The target is a bacteriocin immunity protein from Actinomycetes.

Target sequence, whose residues are written without a prefix: MNIEIEDFIDVLNEGLKKYLKQNNYSVDKSFYDQLEKKLHHELSRPFNEQLFTPTQLLNNYVQKNLNSTLRLTPFDLGEEFRSTLLRWGVAKAKFLDE

Starting antibody Fv, numbered sequentially along its heavy (H:) and light (L:) chains: VH: QVQLVQSGAEVKKPGSSVKVSCKASGGSSIRDAISWVRQAPGQGLEWMGWIYLVHGTPNYAQKFQGRVIITADESSNTAYMELNSLKSEDTAVYYCAKFIYERVESSGRRFWKLKVIWGQGTMVTVSS VL: DIVLTQTPLSLPVSLGDQASISCRSSQSLLQLLLPSSFHWYLQKPGQSPKLLIYKTSNRASGVPDRFSGSGSGTDFTLKISRVEAEDLGVYFCSQNVYNRPVTFGAGTKLELK

Predicted starting complex, target first:
């Protein structure tokens, strides 16, 4: 039973970190700090005001700040990311149906 | 140790507005949020909304949507709650509370430790 | 909104008694599949609330080990193994579910018989 948006964002960030390390991308702390800020800003909003899925947020950020040809999928980002994304999707659908 | 200091008590007429400030000592991380909670005399706690201090993103309780404005000034580490179109049932003590998250790793497990620091409260009295 | 129902609303005790306060959620916090937290606060007369237990069972800094929290899903419990005078006041349960409003229970007043 947890938590806070913080655990949610932590899983998303760790998925990207793992992908970038495995594929030999080198980024500094500033890259992750800016990403965390963008994720926190969007995912802190009510579901009906969120403009992007977590996967879209990561792709938009990576394409702008690292490699414009990257197209990340939930599979690329690992099992924990996929599980978290599924839970996010179910929660959003339930919120919008209510 | 973090402390929250709120602005002083206010007496207001119906139809007017009130703006309560909440200054937190120390700095804030992106995860730190200020929650606004009110308590009518002899009653329980009612959540009004919150704001993340660093990126300034507010969230409002449905009941107060359209009447409450929550803002933050990152440079002064201060949050504000403005309640418009005041009614007598808005008479309450208004609290701010800062939610502070610290990531702790123990035995390979991630855990977010939580501290919640409350302001002293601001009495707002609405009378005709 | 998720309604939290506290029982009892008033709990008269003698010092040294065990005390148990229940809080029931109108929706299962486990079955929502959303990030969620459940907390307990204590408000002593004339004071602001203070965090007592966070994330169901974790004692906040400075909270004595005679306080314990437990539960999951819909049913949550706060226990005090031996009530002391400083424990008197109103106890509130609270929940925060991602993208849902924060709610509080109505409070349980722990008072002397």
């Amino acid at each position: 039973m947890n938590i806070e948006i913080e655990d949610f964002i932590d899983v998303l960030n760790e998925g990207l970190k793992k992908y970038l390390k495995q594929n030999n991308y080198s980024v500094d702390k500033s890259f992750y700090d800016q990403l965390e800020k963008k994720l926190h800003h969007e995912l802190s909003r009510p579901f009906n005001e969120q403009l992007f899925t977590p996967t879209q947020l990561l792709n938009n950020y990576v394409q702008k700040n690292l490699n414009s040809t990257l197209r990340l999928t939930p599979f690329d980002l690992g099992e924990e990311f996929r599980s978290t994304l599924l839970r996010w999707g179910v929660a959003k659908a339930k919120f919008l149906d209510e | 140790q973090v402390q929250l200091v709120q602005s002083g008590a206010e007496v207001k007429k119906p139809g007017s507005s009130v703006k309560v400030s909440c200054k937190a000592s120390g700095g804030s991380s992106i995860r730190d949020a200020i929650s606004w909670v009110r308590q009518a005399p002899g009653q329980g706690l009612e959540w009004m909304g919150w704001i993340y201090l660093v990126h300034g993103t507010p969230n409002y309780a449905q009941k107060f949507q359209g009447r409450v404005i929550i803002t933050a000034d990152e440079s002064s580490n201060t949050a504000y709650m403005e309640l418009n179109s005041l009614k007598s049932e808005d008479t309450a003590v208004y609290y701010c509370a800062k939610f502070i998250y610290e990531r702790v790793e123990s035995s390979g497990r991630r855990f977010w430790k939580l501290k919640v620091i409350w302001g002293q409260g601001t009495m707002v009295t609405v009378s005709s | 909104d998720i309604v939290l129902t506290q029982t009892p609303l008033s709990l008269p005790v003698s010092l040294g008694d065990q005390a148990s306060i229940s809080c029931r959620s109108s929706q299962s916090l486990l079955q929502l599949l959303l990030p969620s937290s459940f907390h307990w606060y204590l408000q002593k007369p004339g004071q602001s609330p203070k965090l007592l237990i966070y994330k169901t069972s974790n004692r906040a800094s400075g909270v004595p080990d005679r306080f314990s929290g437990s539960g999951s899903g819909t049913d949550f419990t706060l226990k005090i193994s031996r009530v002391e005078a400083e424990d008197l006041g109103v106890y509130f349960c609270s929940q925060n579910v991602y993208n849902r409003p924060v709610t509080f229970g109505a409070g349980t007043k722990l008072e002397l018989k």

All structures and effects of sequence changes described here come from computational prediction, not from measurement.

## Step 1: H:Y101D

In CDR-H3, H:Y101 rests against the target's E4. The H:Y101D variant should bind less tightly than the baseline, here the starting design, which stays.

The variant cannot be placed reliably on the target. Aspartate removes a broad ring and brings negative charge toward a glutamate, and either change could be costly.

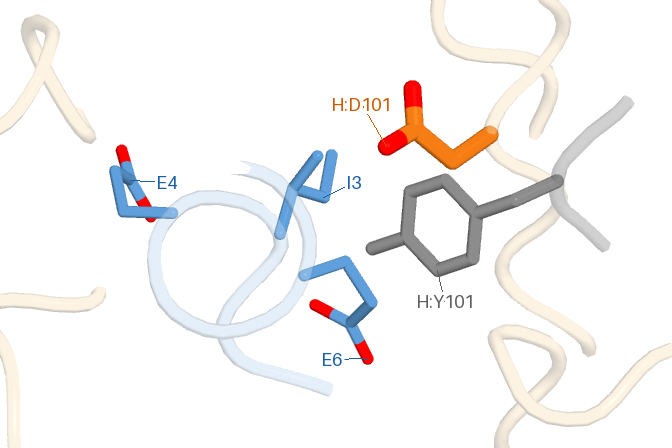
H:Y101D near I3, E4 and E6, with the old side chain in gray, the new one in orange and target residues in blue. Each close-up shows one of several predicted models, with close polar atoms joined by dashes; some don't hold up in repeat predictions, and the text doesn't count them.

## Step 2: L:N99Q

L:N99, in CDR-L3, hydrogen-bonds to the backbone of R45 and F47 and lies against P46 and F47, all in a target loop. One would expect the L:N99Q variant to bind more tightly, and it becomes the baseline.

Glutamine keeps these contacts. Elsewhere, L:K55 gains a salt bridge with D7 and H:Y101 leaves E4. The extra methylene may let the amide reach the loop backbone more comfortably.

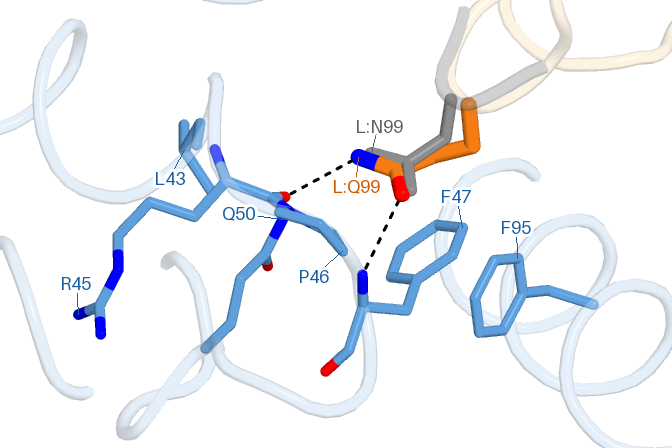
L:N99Q beside L43, R45, P46, F47 and Q50.

## Step 3: H:L114H + L:Y98F

H:L114 in CDR-H3 touches I3. L:Y98 in CDR-L3 sits against I5, L43 and F47 and hydrogen-bonds to Q50 and the L43 backbone. Swapping in H:L114H + L:Y98F is predicted to leave a weaker binder, so neither edit is kept.

The histidine only grazes E4, and L:K55 also loses I3. Phenylalanine contacts I5, F47 and W88 but has no hydroxyl for tyrosine's hydrogen bonds. Lost polar anchoring and lost packing around I3 are both plausible causes.

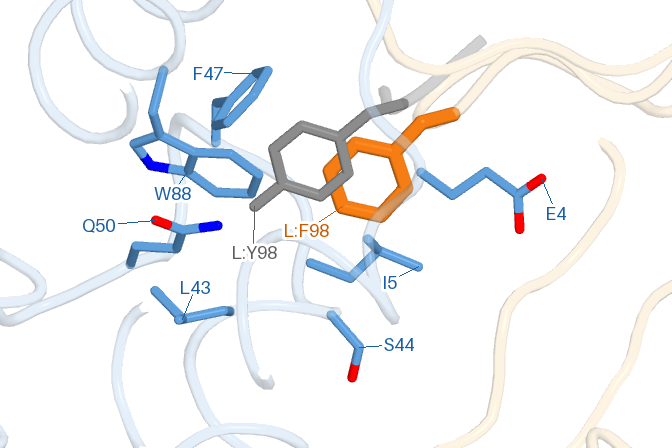
L:Y98F among I5, L43, F47, Q50 and W88.

## Step 4: L:L33R

L:L33 in CDR-L1 lies against R87. With L:L33R, the design is likely a better binder than the baseline, and the edit is carried forward.

The arginine finds no lasting partner, and the antibody repositions. H:T57 meets R45, H:N59 meets P46 and L:S28 forms a backbone hydrogen bond to N2, while H:W112 loses its packing against D7 and L:K55 leaves I3. The benefit seems indirect: a positive charge may disfavor the old position near R87.

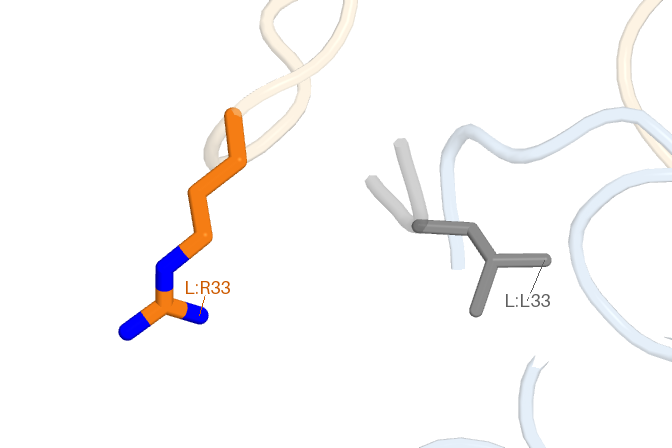
L:L33R, with the old binder overlaid on the new pose and no target residue near enough to draw.

## Step 5: H:Y101L + L:Q99L

H:Y101 now rests on E6, and L:Q99 hydrogen-bonds to the backbone of R45 and F47. The H:Y101L + L:Q99L variant should bind far less tightly, and the baseline stands.

H:L101 touches I3 and E6. L:L99 lies along R45, P46 and F47 without hydrogen bonds. The antibody moves, and L:S28, L:L30 and L:Q31 lose their bonds to N2. Losing the amide is a plausible cause, though this step cannot separate the edits.

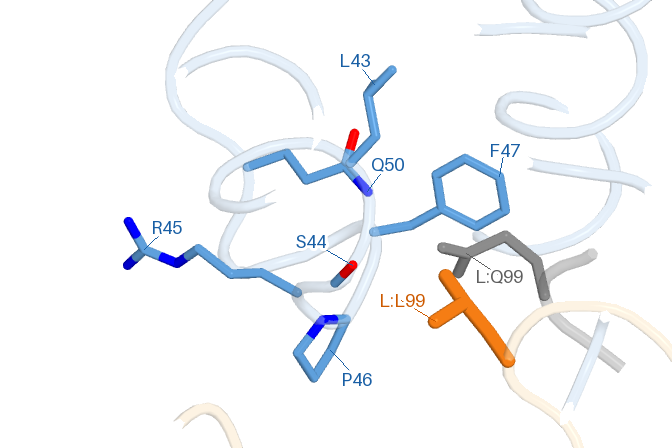
L:Q99L beside R45, P46, F47 and Q50.

## Step 6: L:H39N

L:H39 in CDR-L1 makes only marginal contact with E4. One would expect L:H39N to bind more weakly than the baseline, so it is dropped.

Asparagine has no persistent target contact. In an altered pose, L:P35 and L:K55 reach E4, but the CDR-L1 hydrogen bonds to N2 disappear. Direct contacts explain little here; the histidine may support the shape of its loop.

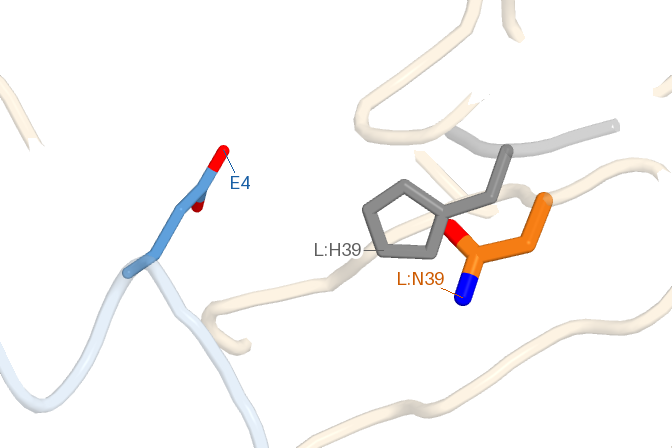
L:H39N near E4.

## Step 7: L:S28G + L:S37R

In CDR-L1, L:S28 makes a backbone hydrogen bond to N2, and L:S37 touches and hydrogen-bonds to E4. Swapping in L:S28G + L:S37R is predicted to weaken binding, and both serines stay.

Glycine lets go of N2, and arginine trades E4 for a salt bridge with E6. CDR-H3 gains salt bridges with E14 and E80, but H:T57 and H:N59 lose their packing against R45 and P46. The added charge pairs apparently do not make up for the lost contacts, and either edit could be responsible.

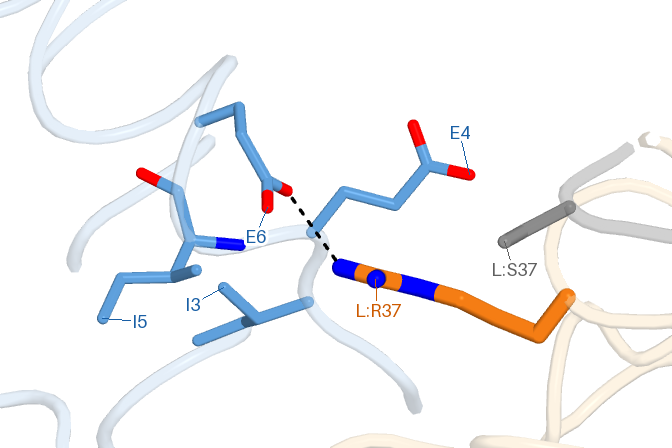
L:S37R near I3, E4, I5 and E6.

## Step 8: H:Y52R

H:Y52 in CDR-H2 lies against H40 and S44 on a target helix. H:Y52R is likely a much poorer binder than the baseline and is set aside.

Arginine still touches H40 and pairs with E6, but the antibody settles differently. H:H55 loses its hydrogen bond to H40, H:T57 leaves R45, and H:N59 loses its bond to the S44 backbone. A flat ring probably seats CDR-H2 on this helix better than a flexible, charged chain does.

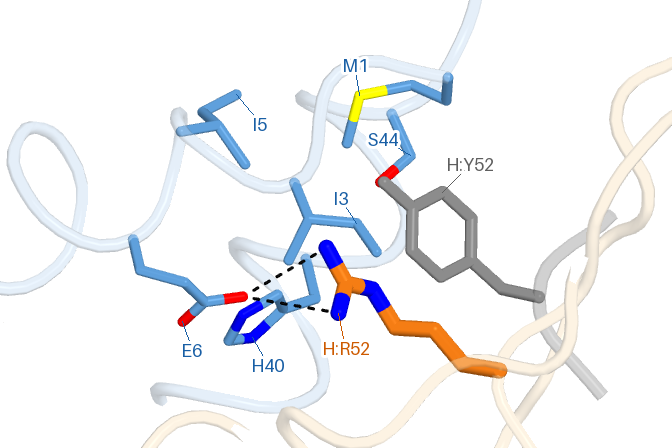
H:Y52R near E6, H40 and S44.

## Step 9: L:Q99P

L:Q99 holds the R45–F47 loop through packing and hydrogen bonds to its backbone. The L:Q99P variant should bind far less tightly, so glutamine remains.

No dependable complex emerges. Proline lacks the side-chain amide and restricts the backbone, which may also distort CDR-L3.

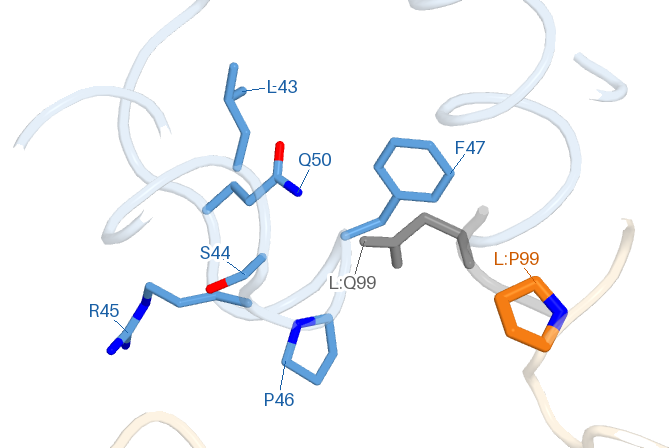
L:Q99P overlaid on the earlier design's pose, near R45, P46 and F47.

## Step 10: L:Q99L

Leucine is tried alone in place of L:Q99, the hydrogen-bonding partner of R45 and F47. One would expect this variant to bind much more weakly, and the baseline is unchanged.

Its placement on the target is uncertain. Leucine is close to glutamine in size, which points to the missing polar group as the problem. This edit alone could account for step 5, leaving the effect of H:Y101L unknown.

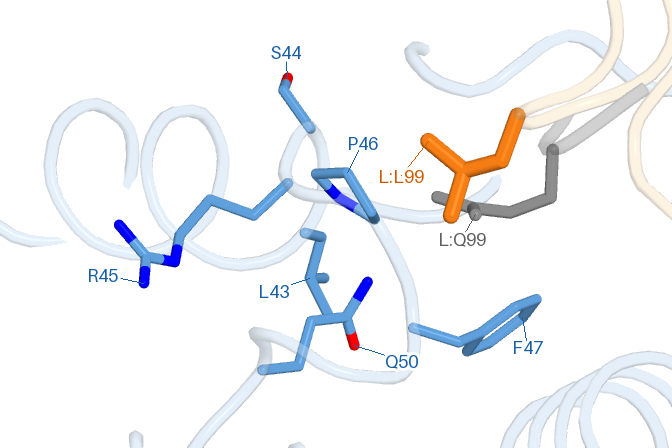
L:Q99L near L43, R45, P46 and F47.

## Step 11: H:R103T

H:R103 in CDR-H3 forms a salt bridge with D10. Swapping in H:R103T is predicted to leave a far weaker binder, so arginine is retained.

The modelling does not settle on a trustworthy arrangement. Threonine is short and neutral, and probably cannot replace a long cationic side chain on this acidic surface.

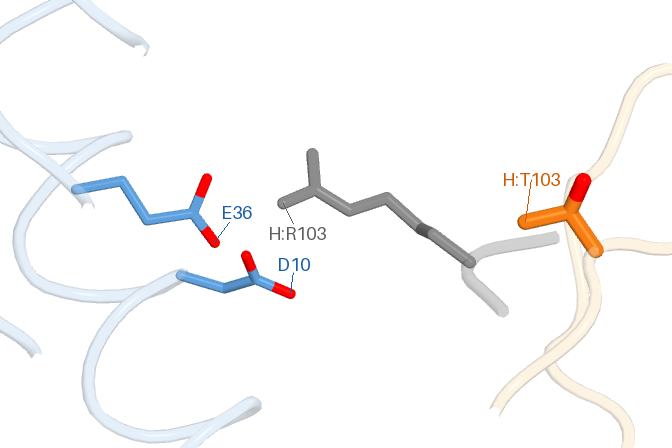
H:R103T overlaid on the earlier design's pose, near D10 and E36.

## Step 12: L:Q99W

Tryptophan replaces L:Q99, which touches P46 and F47 and bonds to the loop backbone. L:Q99W is likely a much poorer binder and is not kept.

The indole covers R45, P46 and F47 but makes none of glutamine's hydrogen bonds. The antibody shifts, and H:T57 and H:N59 lose their contacts with S44–P46. Extra nonpolar surface seems no substitute for a well-placed amide.

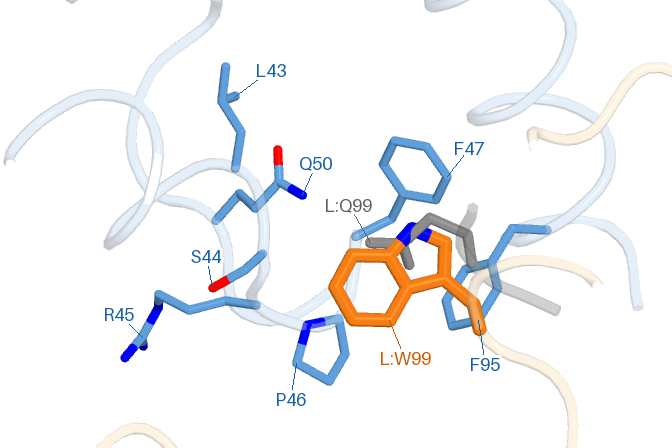
L:Q99W beside R45, P46, F47 and F95.

## Step 13: H:R110D

H:R110 in CDR-H3 forms a salt bridge with E14 but also sits near the positively charged K17. The H:R110D variant should bind more tightly and becomes the baseline.

Aspartate only brushes D10, and the E14 bridge is gone. Relief of repulsion from K17 may outweigh that loss, though the new contact does not itself explain the gain.

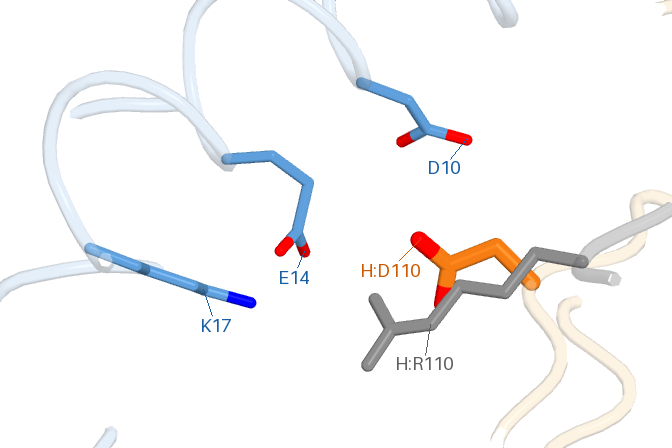
H:R110D near D10, E14 and K17.

## Step 14: H:I30Y + L:V97Y

H:I30 in CDR-H1 rests against K37 and H40, and L:V97 in CDR-L3 touches N2. One would expect H:I30Y + L:V97Y to bind more tightly, and both edits enter the baseline.

H:Y30 keeps K37 and H40 and adds packing and a hydrogen bond with E36. L:Y97 spans N2 and I3. Meanwhile, H:R31 loses its salt bridge with E6 and its packing against E6 and E36. Each ring extends an existing contact, which may explain the gain, but neither can be credited alone.

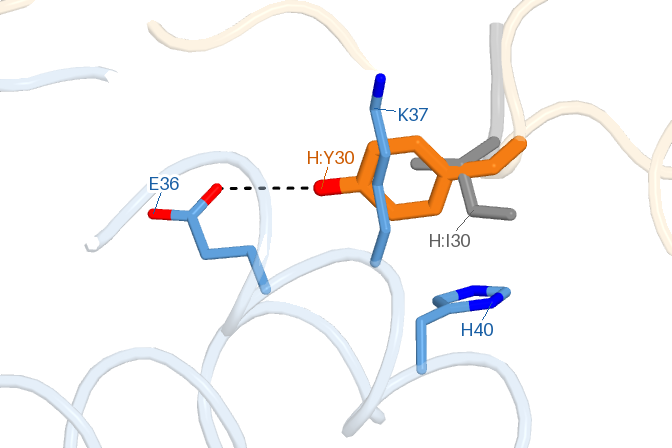
H:I30Y beside E36, K37 and H40.

## Step 15: L:Q99V

L:Q99 now bonds to the backbone of L43 as well as R45 and F47, and still touches P46 and F47. Swapping in L:Q99V is predicted to weaken binding greatly, and the baseline holds.

Valine reaches only F47. L:S28 and L:L30 also lose their bonds to N2, and L:S37 its bond to E4. As with leucine, proline and tryptophan, the missing amide is the likely cause.

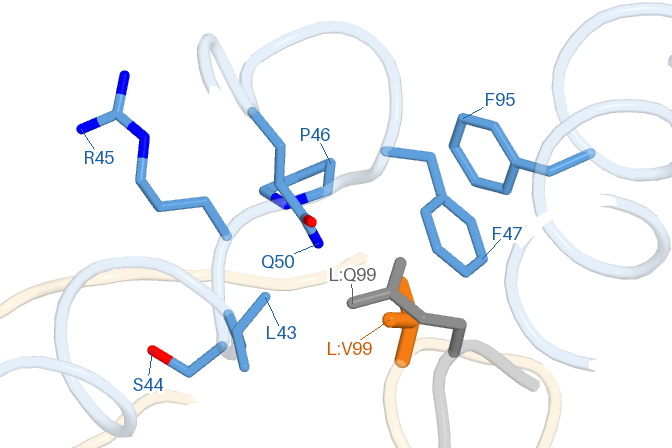
L:Q99V near L43, R45, P46 and F47.

## Step 16: H:R31T

H:R31 in CDR-H1 is now only in glancing contact with E6 and H40. H:R31T is likely a far poorer binder, so it is discarded.

The variant has no reliably modelled position, and such light contacts do not account for so large a loss. Arginine may contribute longer-range attraction to the acidic surface or help shape CDR-H1.

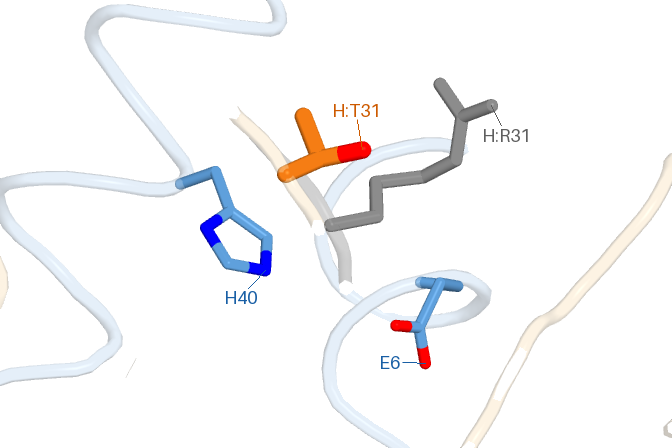
H:R31T overlaid on the earlier design's pose, near E6 and H40.

## Step 17: L:Y98Q

L:Y98 is surrounded by M1, I3, I5, F8, L43 and F47. It pairs backbone to backbone with I3 and hydrogen-bonds to Q50 and the L43 backbone. The L:Y98Q variant should bind far less tightly, and tyrosine stays.

Glutamine touches I5 and bonds to its backbone and to E6, leaving the rest of the hydrophobic cluster. Neighboring L:Q99 loses its bond to R45. Together with step 3, this suggests the site suits a ring with a polar tip.

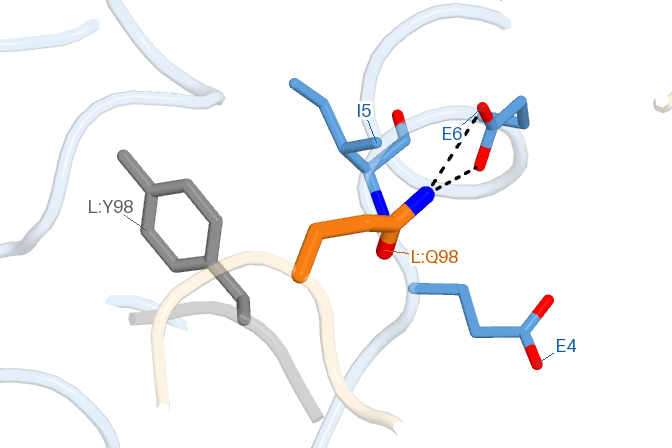
L:Y98Q near E4, I5 and E6, with the old binder overlaid on the new pose.

## Step 18: H:Y52F + L:S28L

H:Y52 lies against H40 and S44, and L:S28 makes a backbone hydrogen bond to N2. One would expect H:Y52F + L:S28L to bind much more weakly, and neither edit is adopted.

Phenylalanine keeps both helix contacts, whereas leucine has no stable partner. The antibody reorients: H:R31 regains E6, but L:L30 and L:Q31 release N2 and H:R109 loses its salt bridge with E80. Disruption around N2 is a plausible cause, though a role for the tyrosine hydroxyl cannot be excluded.

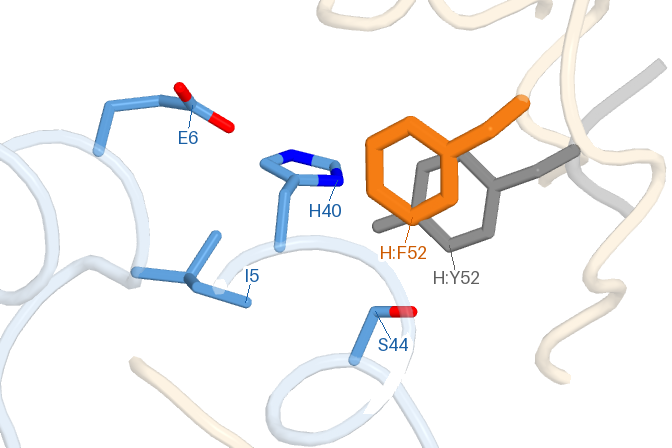
H:Y52F near E6, H40 and S44.

## The final design

The best design is the baseline from step 14, carrying H:I30Y + H:R110D + L:L33R + L:V97Y + L:N99Q. It is predicted to bind far better than the start, with a confidently modelled interface.

Final sequence: VH: QVQLVQSGAEVKKPGSSVKVSCKASGGSSYRDAISWVRQAPGQGLEWMGWIYLVHGTPNYAQKFQGRVIITADESSNTAYMELNSLKSEDTAVYYCAKFIYERVESSGRDFWKLKVIWGQGTMVTVSS VL: DIVLTQTPLSLPVSLGDQASISCRSSQSLLQLRLPSSFHWYLQKPGQSPKLLIYKTSNRASGVPDRFSGSGSGTDFTLKISRVEAEDLGVYFCSQNYYQRPVTFGAGTKLELK

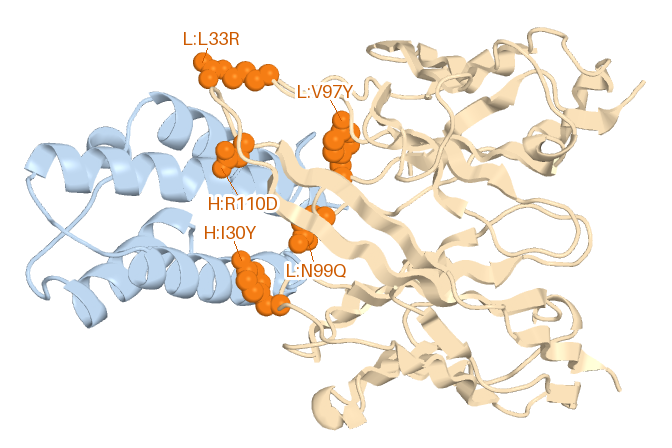
The final complex, with the target in pale blue, the binder in pale orange and side chains that differ from the start as orange spheres.

## What this target wants

The predictions favor an interface centered on CDR-L3. L:Y98 supplies a ring for the hydrophobic cluster around I5, L43 and F47, and a hydroxyl for hydrogen bonding. L:Q99 supplies an amide for the backbone of L43, R45 and F47. Glutamine does better there than asparagine, and every hydrophobic replacement tried does far worse.

Along the E36–S44 helix, they favor keeping H:Y52, with H:H55 bonded to H40 and H:T57 and H:N59 against the following loop. Tyrosines at H:30 and L:97 help as a pair. At the target's N-terminus, the favored design keeps L:S28 and L:L30 bonded to N2 and L:S37 bonded to E4, contacts that many weaker variants lose. L:R33 and L:H39 appear to help indirectly.

Charge is best chosen by position. Arginine is favored at H:103, facing D10 and E36, and at H:31, while aspartate beats it at H:110 near K17. The predictions argue against aspartate at H:101, arginine at H:52, and trading fitted rings or hydrogen bonds for a new salt bridge or more nonpolar bulk.